A surface made mostly of polar and charged side chains is hard to bind, because each group that gives up its water needs a well-placed partner in return. The site studied here, on a peptidoglycan-binding domain-containing protein from Streptomyces, posed that problem across a helical stretch and several loops. The binder was an antibody Fv. All structures were computed, and the effect of each substitution was inferred from the predicted interface rather than measured.

Target sequence: MPTAPTADSVGSAQPGESQTVTGPVLRRGDKGPEVAELQQRLRQLSFYTHDITGNFNIQVENSVRSYQSARGISAEPGVYDAATRRSLESETSETSEPD

Starting Fv: VH: EVQLVESGGGLVQPGGSLRLSCAASGFTFSDYYMNWVRQAPGKGLEWVGEISLTSSSGTTHYAESVKGRFTISRDDSKNSLYLQMNSLKTEDTAVYYCARLDYYESGGEETYNGFDPWGQGTTVTVSS VL: DIVMTQTPLSLSVTPGQPASISCKSSQSLPESDGAYYLNWVLQKPGQSPQRLIYEASKRASGVPDRFSGSGSGTDFTLKISRVEAEDVGVYYCMQNESWITFGQGTKLEIK

In silico complex, binder last:
Amino acid sequence: MPTAPTADSVGSAQPGESQTVTGPVLRRGDKGPEVAELQQRLRQLSFYTHDITGNFNIQVENSVRSYQSARGISAEPGVYDAATRRSLESETSETSEPD
Amino acid sequence: EVQLVESGGGLVQPGGSLRLSCAASGFTFSDYYMNWVRQAPGKGLEWVGEISLTSSSGTTHYAESVKGRFTISRDDSKNSLYLQMNSLKTEDTAVYYCARLDYYESGGEETYNGFDPWGQGTTVTVSS
Amino acid sequence: DIVMTQTPLSLSVTPGQPASISCKSSQSLPESDGAYYLNWVLQKPGQSPQRLIYEASKRASGVPDRFSGSGSGTDFTLKISRVEAEDVGVYYCMQNESWITFGQGTKLEIK
């Protein structure tokens, strides 16, 4: 279930906290548990509707691009960068779902 | 008829530059990811790189062997794909094919059907 | 990169006999929605490559039913149930689960 802040009162989080949420930039061709987590988080919001594979294939790239567009994120389309990660992690939860 | 036609190949010295073109017809070019694949004389197929949809900012990716030297671009208004090759090496000698990635994003369903079509190829010879 | 390894690299077949070509990936190719992004490509002598099999097992339009693909994970196979003269050429496997890579090719000849 997505968390959608519909009121403007939530925009005052401490400036440094979201910047401590780090991880690698992920892009088409990457693989591993960070990609699986990305897939799971995108699936929580229904931006990714496919299997959790741990492979950043064209399906994942398109899902990241769609997410970035839907959230107005100014980032390289289809690349899971720090800004996109901050946004996605702020509205999803980490899950331990097997592939 | 769905067709891809490459052009612009030729003989060039090491360190030189060359620009290849691929003219597309018979399909909505802007809907498709486009690829370059090459084949050195007597050798197998080697993927060179890909350019995504213009609606995805036309992002590109390259095989490690050409990264930093080759640039893929597209002009959807001309139904054309391009490969700019700089700092050419003798190992870049090959037939260069353009290929359409038969992949769709539509209606919440995405499918991948391989490359179709392939062009006829254009020959690049890098020789001193 | 995912390395695709084909065996054999060359085979010579009497017409009417079966042929089998193996393609192994260096990493497991996960199933995406019931499909693998594993393709077989044929390059006949003097021609451009052409699509033969997609999603590991689906024949492209116009490909005779004597061609079949199968496999999962790291192991994929192309079979030709009865080789014909027009089947001569080089067969490549190709994956697109990551950035595209090809196998080395398998040259099929008639003996």
């Amino acid at each position: 279930m997505p968390t959608a802040p519909t009121a403007d009162s939530v925009g005052s989080a401490q400036p440094g906290e979201s910047q401590t949420v780090t991880g690698p930039v992920l892009r088409r061709g990457d693989k591993g548990p960070e990609v699986a987590e990305l897939q799971q988080r995108l699936r929580q919001l229904s931006f990714y509707t496919h299997d959790i594979t741990g492979n950043f294939n064209i399906q994942v790239e398109n899902s990241v691009r769609s997410y970035q567009s839907a959230r107005g994120i100014s980032a390289e389309p289809g690349v899971y960068d720090a800004a996109t990660r901050r946004s996605l992690e702020s509205e999803t939860s980490e899950t331990s779902e097997p592939d | 008829e769905v067709q891809l036609v490459e052009s612009g190949g030729g003989l060039v010295q090491p360190g030189g530059s060359l620009r290849l073109s691929c003219a597309a017809s018979g399909f909505t070019f802007s809907d498709y990811y486009m690829n370059w694949v090459r084949q050195a004389p007597g050798k197998g197929l080697e993927w060179v790189g890909e350019i995504s949809l213009t609606s995805s900012s036309g992002t590109t990716h390259y095989a490690e062997s050409v990264k930093g030297r080759f640039t893929i671009s597209r002009d959807d208004s001309k139904n054309s794909l391009y490969l700019q090759m700089n700092s050419l090496k003798t190992e870049d000698t090959a037939v260069y094919y353009c290929a359409r990635l038969d992949y769709y994003e539509s209606g919440g369903e995405e499918t991948y059907n391989g490359f179709d079509p392939w062009g006829q190829g254009t020959t690049v010879t890098v020789s001193s | 990169d995912i390395v695709m390894t084909q065996t054999p690299l060359s085979l010579s077949v009497t017409p009417g006999q079966p042929a089998s070509i193996s393609c192994k990936s260096s990493q497991s190719l996960p199933e995406s929605d019931g499909a693998y992004y594993l393709n077989w490509v044929l390059q006949k002598p003097g021609q451009s490559p052409q699509r033969l099999i997609y999603e590991a097992s689906k024949r492209a339009s116009g490909v005779p039913d004597r061609f079949s693909g199968s496999g999962s994970g790291t192991d994929f196979t192309l079979k030709i149930s009865r080789v014909e003269a027009e089947d001569v050429g080089v067969y490549y496997c190709m994956q697109n689960e990551s950035w595209i890579t090809f196998g080395q090719g398998t040259k099929l000849e008639i003996k």

Numbering runs sequentially along each chain, not by an antibody scheme. Binder residues are labelled heavy or light, and all others belong to the target. Each mutant was made from, and compared with, the best design up to that point, called the reference. The first reference was the starting Fv, which had no reliably predicted position on the target.

Binding with heavy Y33K, in CDR-H1, was predicted to worsen. The substitution exchanged an aromatic ring and its hydroxyl for a flexible, positively charged chain. Neither design could be placed with confidence, so no particular contact could account for the decline. The starting Fv remained the reference.

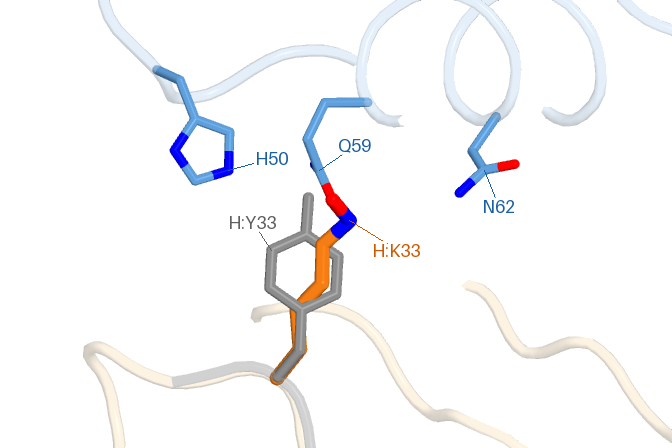
Heavy Y33K with target H50, Q59 and N62, the earlier binder laid onto the mutant's pose, showing the old side chain in gray, the new one in orange and target residues in blue. Dashes in these pictures mark polar contacts in a single prediction; some don't hold up in repeat predictions, and the text doesn't count them.

When light E97R was introduced in CDR-L3, the modelled complex was weaker. This reversed a charge and lengthened the side chain. The docking was uncertain both before and after, leaving no contacts to show whether charge or size mattered more. The glutamate was kept.

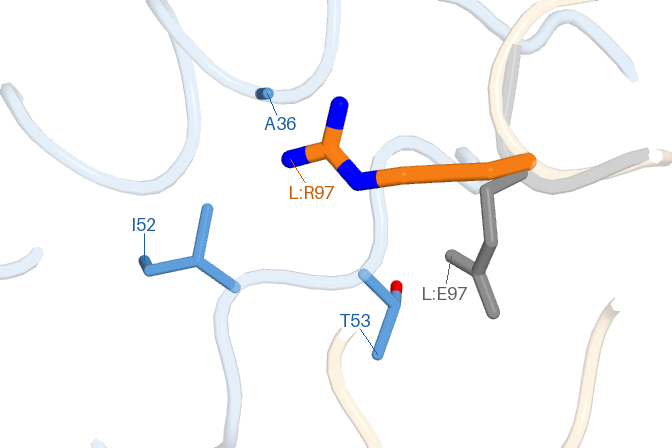
Light E97R with target A36, I52 and T53, the earlier binder laid onto the mutant's pose.

In the light D33K mutant, the binder's predicted hold on the target was weaker. A short acidic side chain in CDR-L1 had become a long basic one. Added positive charge may have been unwelcome here, but there was again no dependable geometry against which to check that idea. The substitution was dropped.

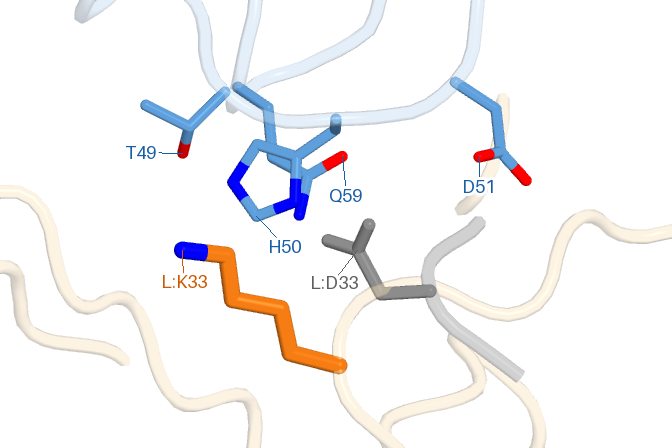
Light D33K with target T49, H50, D51 and Q59.

Introducing heavy G108L in CDR-H3 gave an improvement in predicted binding. The Fv now took up a defined position, although the leucine itself only grazed target T49. So little contact hardly explained the gain. Glycine allows a backbone many conformations, and leucine may have helped by restricting the loop to shapes that suited the site. This mutant became the reference.

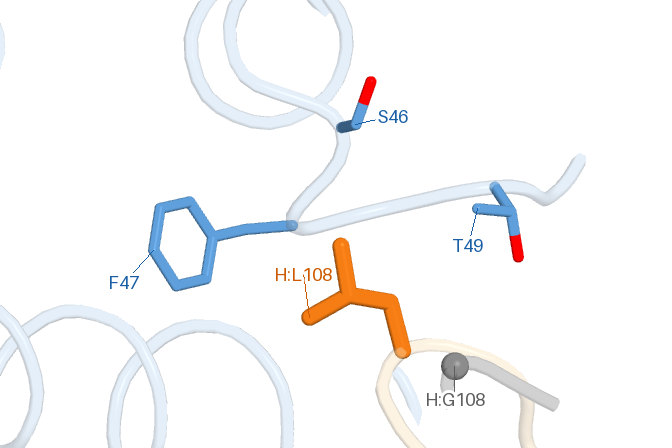
Heavy G108L with target S46, F47 and T49, the earlier binder laid onto the mutant's pose.

Computed binding with heavy E109I, at the next position in CDR-H3, held about level. The glutamate had no consistent partner, whereas the isoleucine lay against target H50. The Fv also shifted, bringing light P30 against N55 and heavy E50 close to the similarly charged E61. The added packing and the repulsion may have offset each other. The reference did not change.

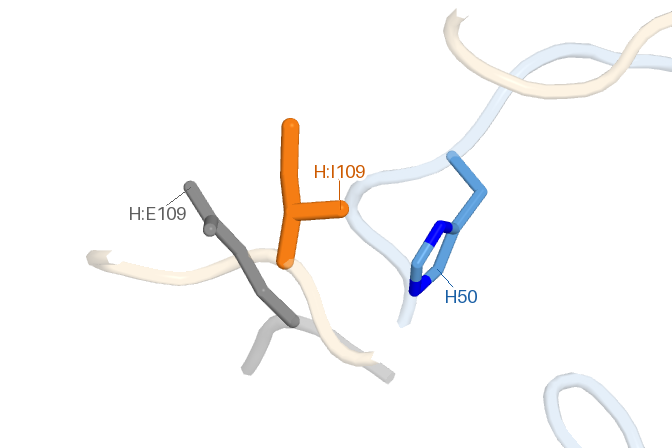
Heavy E109I with target H50, the earlier binder laid onto the mutant's pose.

When heavy S56F and heavy E109I were introduced together, the predicted complex was tighter. In CDR-H2, heavy S56 had both touched and hydrogen-bonded to R65 on the target helix. Phenylalanine gave up the bond but kept the packing, and an aromatic face is generally a good partner for arginine. Heavy I109 again met H50, where the glutamate had made no lasting contact. Elsewhere, heavy Y112 gained a hydrogen bond to N62, light W99 gained one to the backbone of R28, and heavy E50 again approached E61.

Since heavy E109I alone had made little difference, the comparison pointed to the phenylalanine, though it may have needed the isoleucine alongside it. Both substitutions were carried forward.

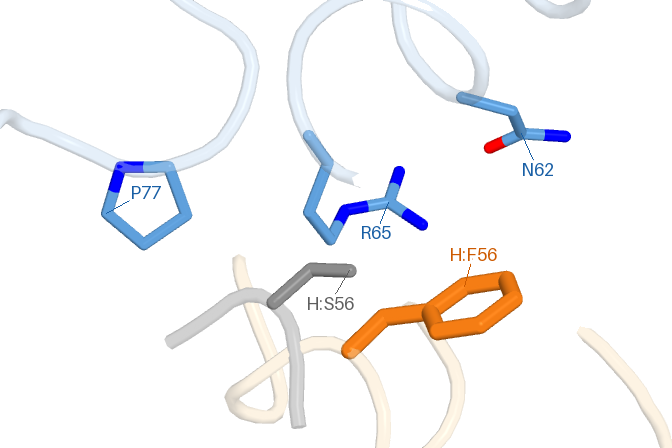
Heavy S56F with target N62, R65 and P77.

In the heavy Y33E mutant, the modelled hold on the target was far weaker. The reference tyrosine rested against I58 and hydrogen-bonded to N62 and R65, serving both the nonpolar and polar parts of the helix. With glutamate, the Fv no longer had a reliable placement. An acid might have been expected to suit R65, but it apparently could not replace the ring's surface and reach. The tyrosine stayed.

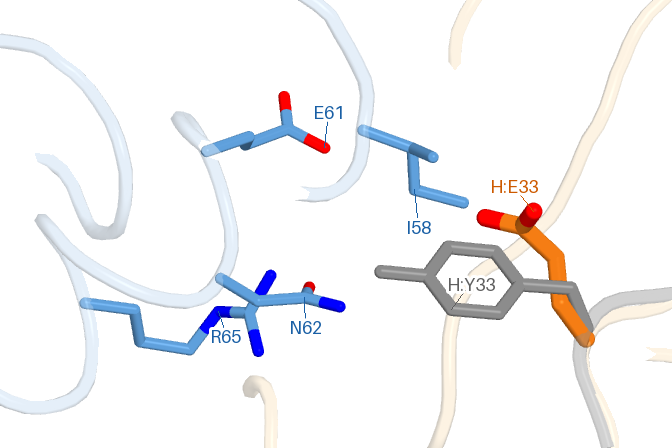
Heavy Y33E with target I58, E61, N62 and R65, the mutant laid onto the reference pose.

Introducing heavy F56W with light E97V brought a steep decline in predicted binding. In the reference, heavy F56 lay against R65, while light E97 hydrogen-bonded to N55 and N57 and also leaned on N57. The mutant could not be docked with confidence. Valine has no side-chain group to bond with those amides, and tryptophan may have been too bulky beside the helix, but the two effects could not be separated. Neither substitution was kept.

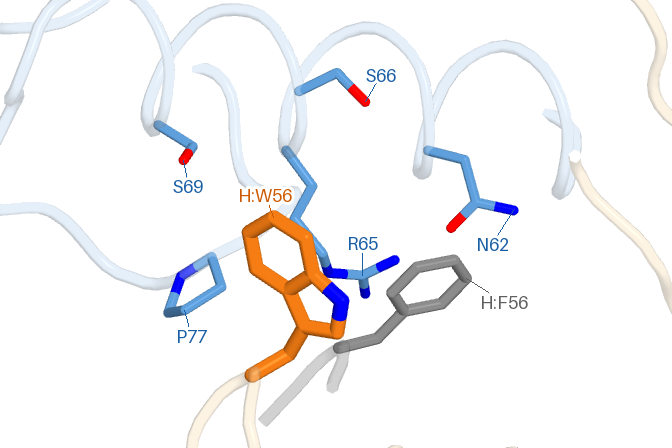
Heavy F56W with target N62, R65, S66, S69 and P77.

Binding with heavy Y33F was computed to worsen. Only the hydroxyl had been removed. The ring still met I58, but the hydrogen bonds to N62 and R65 were gone, and new packing of heavy F56 against N62 did not make up for them. Read alongside the lysine and glutamate mutants, this suggested that the position used both parts of tyrosine, the ring to cover a hydrophobic side chain and the hydroxyl to satisfy its polar neighbours. The reference stood.

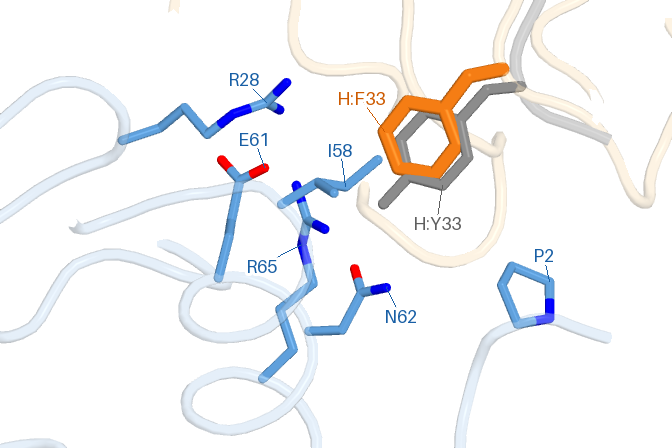
Heavy Y33F with target residues including I58, E61, N62 and R65.

When heavy Y112I was introduced in CDR-H3, the predicted complex was weaker. Like heavy Y33, this tyrosine had covered I58 and hydrogen-bonded to N62. Isoleucine touched I58 and Q59 but could not form the bond. The surroundings also rearranged: heavy Y103 bonded to N62, heavy F56 packed against it, heavy E110 bonded to H50, and heavy E50 drew away from E61. Meanwhile, heavy L108 lost a backbone hydrogen bond to T49, and heavy I109 left H50. The new contacts apparently did not repay the losses, and the tyrosine was retained.

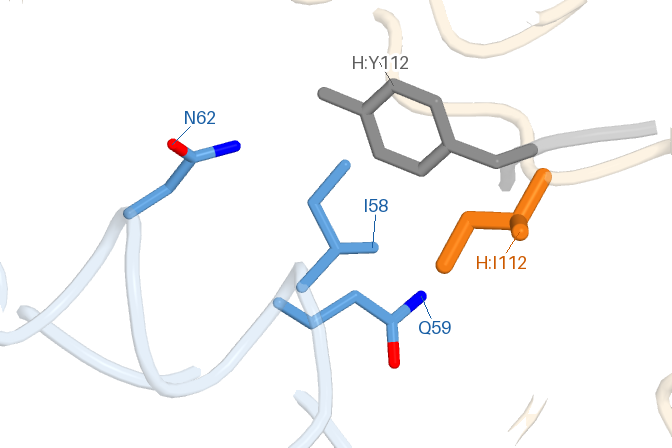
Heavy Y112I with target I58, Q59 and N62.

In the mutant combining heavy Y33R and heavy E50D, the computed hold on the target was much weaker. Heavy E50, in CDR-H2, had sat near the acidic E61 but also formed a salt bridge with R28, which the shorter aspartate might not reach. Arginine in place of heavy Y33 removed the ring and hydroxyl that had served I58, N62 and R65, and would have set a positive charge near R65. No trustworthy pose emerged, and either substitution could have been responsible. Both were discarded.

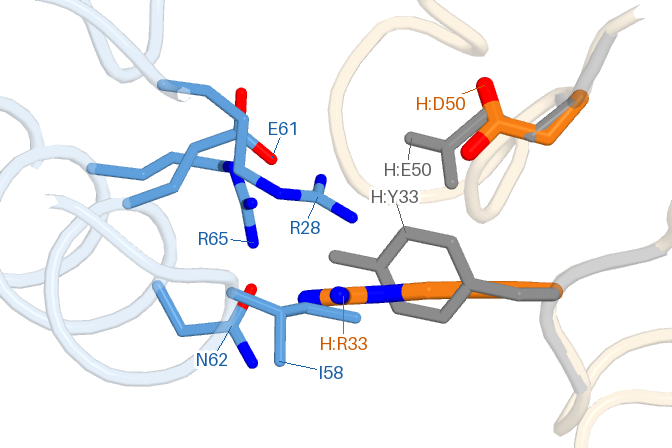
Heavy Y33R and heavy E50D with target R28, I58, E61, N62 and R65, the mutant laid onto the reference pose.

Introducing light S32D in CDR-L1 produced an improvement in modelled binding. The serine had only brushed H50, D51, T53 and Q59. Aspartate packed against H50 and hydrogen-bonded to it and to the backbone of D51, at the price of sitting near the negative charge of D51. Heavy E110 also gained a backbone bond to H50, while light D33 lost its bond to that histidine and heavy I109 lost its packing there. Heavy Y33 no longer bonded to R65. A closer polar fit to this target loop seemed to outweigh the losses and the repulsion, and the mutant became the reference.

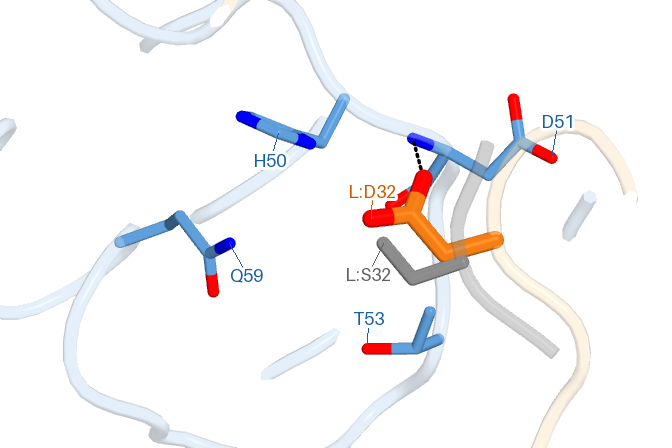
Light S32D with target H50, D51, T53 and Q59.

Binding with heavy L108G, which restored the starting glycine, was predicted to worsen sharply. Either residue made only glancing contact with T49, so the differences lay elsewhere. Heavy Y33 and heavy Y112 both lost their hydrogen bonds to N62, which paired with heavy E105 instead. Heavy Y103 moved against I58, and heavy E110 traded its backbone bond to H50 for one through its side chain. This supported the inference that leucine acted through the shape of CDR-H3, keeping other residues aligned with their partners. The leucine stayed.

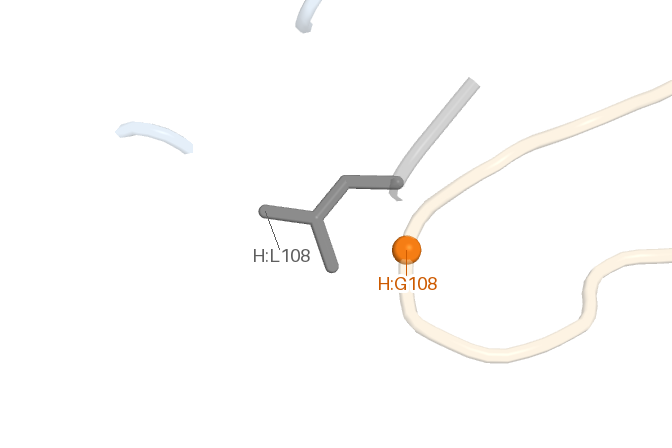
Heavy L108G, with no target residue close enough to be drawn.

When light D33S and light S98P were introduced together, the modelled complex was far weaker. Light S33 preserved the backbone hydrogen bond that the aspartate had made to D51. In CDR-L3, proline met G29, where light S98 had lacked a regular partner. However, the Fv shifted: light E97 lost its bond and packing with N55, and heavy Y103 replaced heavy Y112 in bonding to N62. Proline may have distorted the loop beside light E97, although the loss of the aspartate could also have contributed. The pair was rejected.

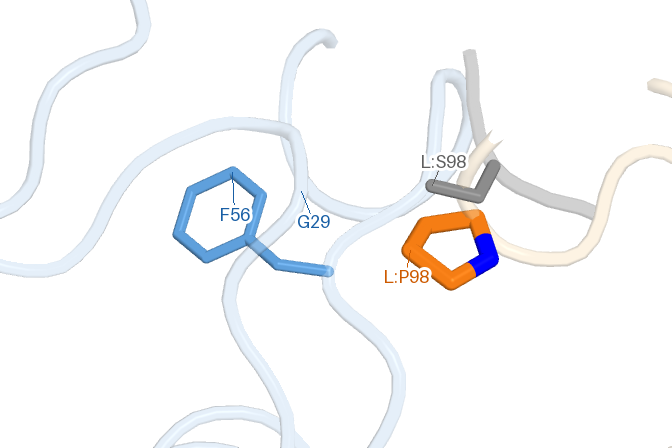
Light S98P with target G29 and F56.

In the light W99F mutant, the binder's predicted hold on the target was far stronger. The CDR-L3 tryptophan had rested on R28, and the smaller phenylalanine lay against both R28 and G29. Packing also spread along the heavy chain, with heavy F56 meeting N62, heavy S57 meeting P77 and the framework residue heavy H61 meeting R28. Light Q27 gave up a hydrogen bond to K31. The smaller ring plausibly let the Fv seat more closely while still offering the arginine an aromatic face. The substitution was kept.

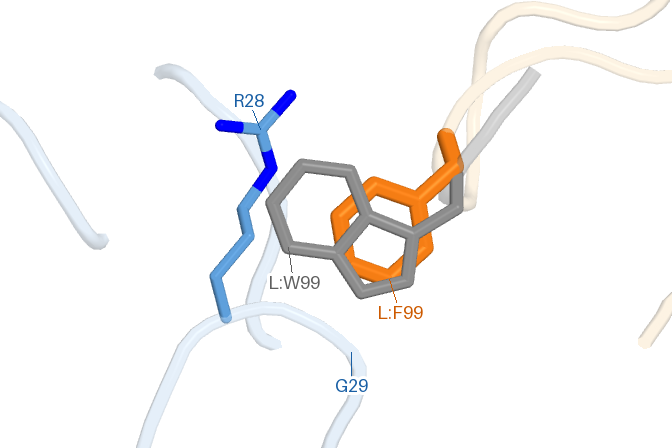
Light W99F with target R28 and G29.

That mutant was the best of the series, with a confidently modelled interface and predicted binding far better than that of the starting Fv. It carried heavy S56F, G108L and E109I, together with light S32D and W99F.

Final Fv: VH: EVQLVESGGGLVQPGGSLRLSCAASGFTFSDYYMNWVRQAPGKGLEWVGEISLTSFSGTTHYAESVKGRFTISRDDSKNSLYLQMNSLKTEDTAVYYCARLDYYESGLIETYNGFDPWGQGTTVTVSS VL: DIVMTQTPLSLSVTPGQPASISCKSSQSLPEDDGAYYLNWVLQKPGQSPQRLIYEASKRASGVPDRFSGSGSGTDFTLKISRVEAEDVGVYYCMQNESFITFGQGTKLEIK

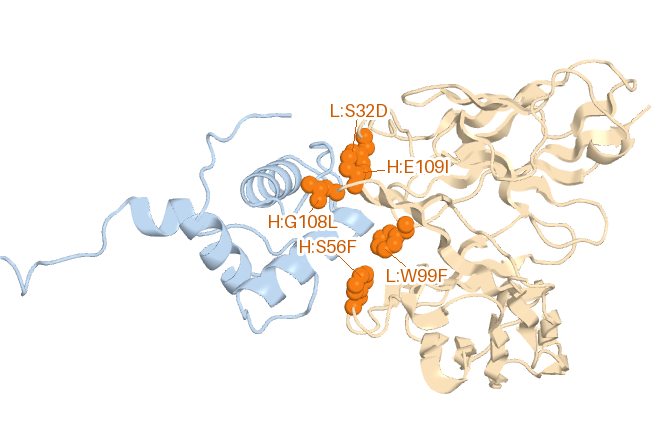
The whole final complex, with the target in pale blue, the binder in pale orange and the side chains that differ from the start as orange spheres.

Overall, the predictions favored tyrosines at heavy 33 and 112, with rings against target I58 and hydroxyls bonded to N62. Bonds to N62 from other CDR-H3 residues did not rescue mutants that lost this arrangement. The target's arginines were best met by phenylalanine, at heavy 56 for R65 and at light 99 for R28. The polar loops were served by acids: aspartate at light 32 for H50, glutamate at light 97 for N55 and glutamate at heavy 50 for R28, though the last was never varied alone. Leucine was favored at heavy 108, probably for loop shape, while isoleucine at heavy 109 showed no benefit by itself.

The predictions argued against glycine at heavy 108, a charged or hydroxyl-free side chain at heavy 33, isoleucine at heavy 112 and the bulkier tryptophan at light 99. Positive charge at light 33 or 97 was also disfavored, in the poorly defined starting complex. Tryptophan at heavy 56 and proline at light 98 deserved caution too, although each was tried only alongside another substitution.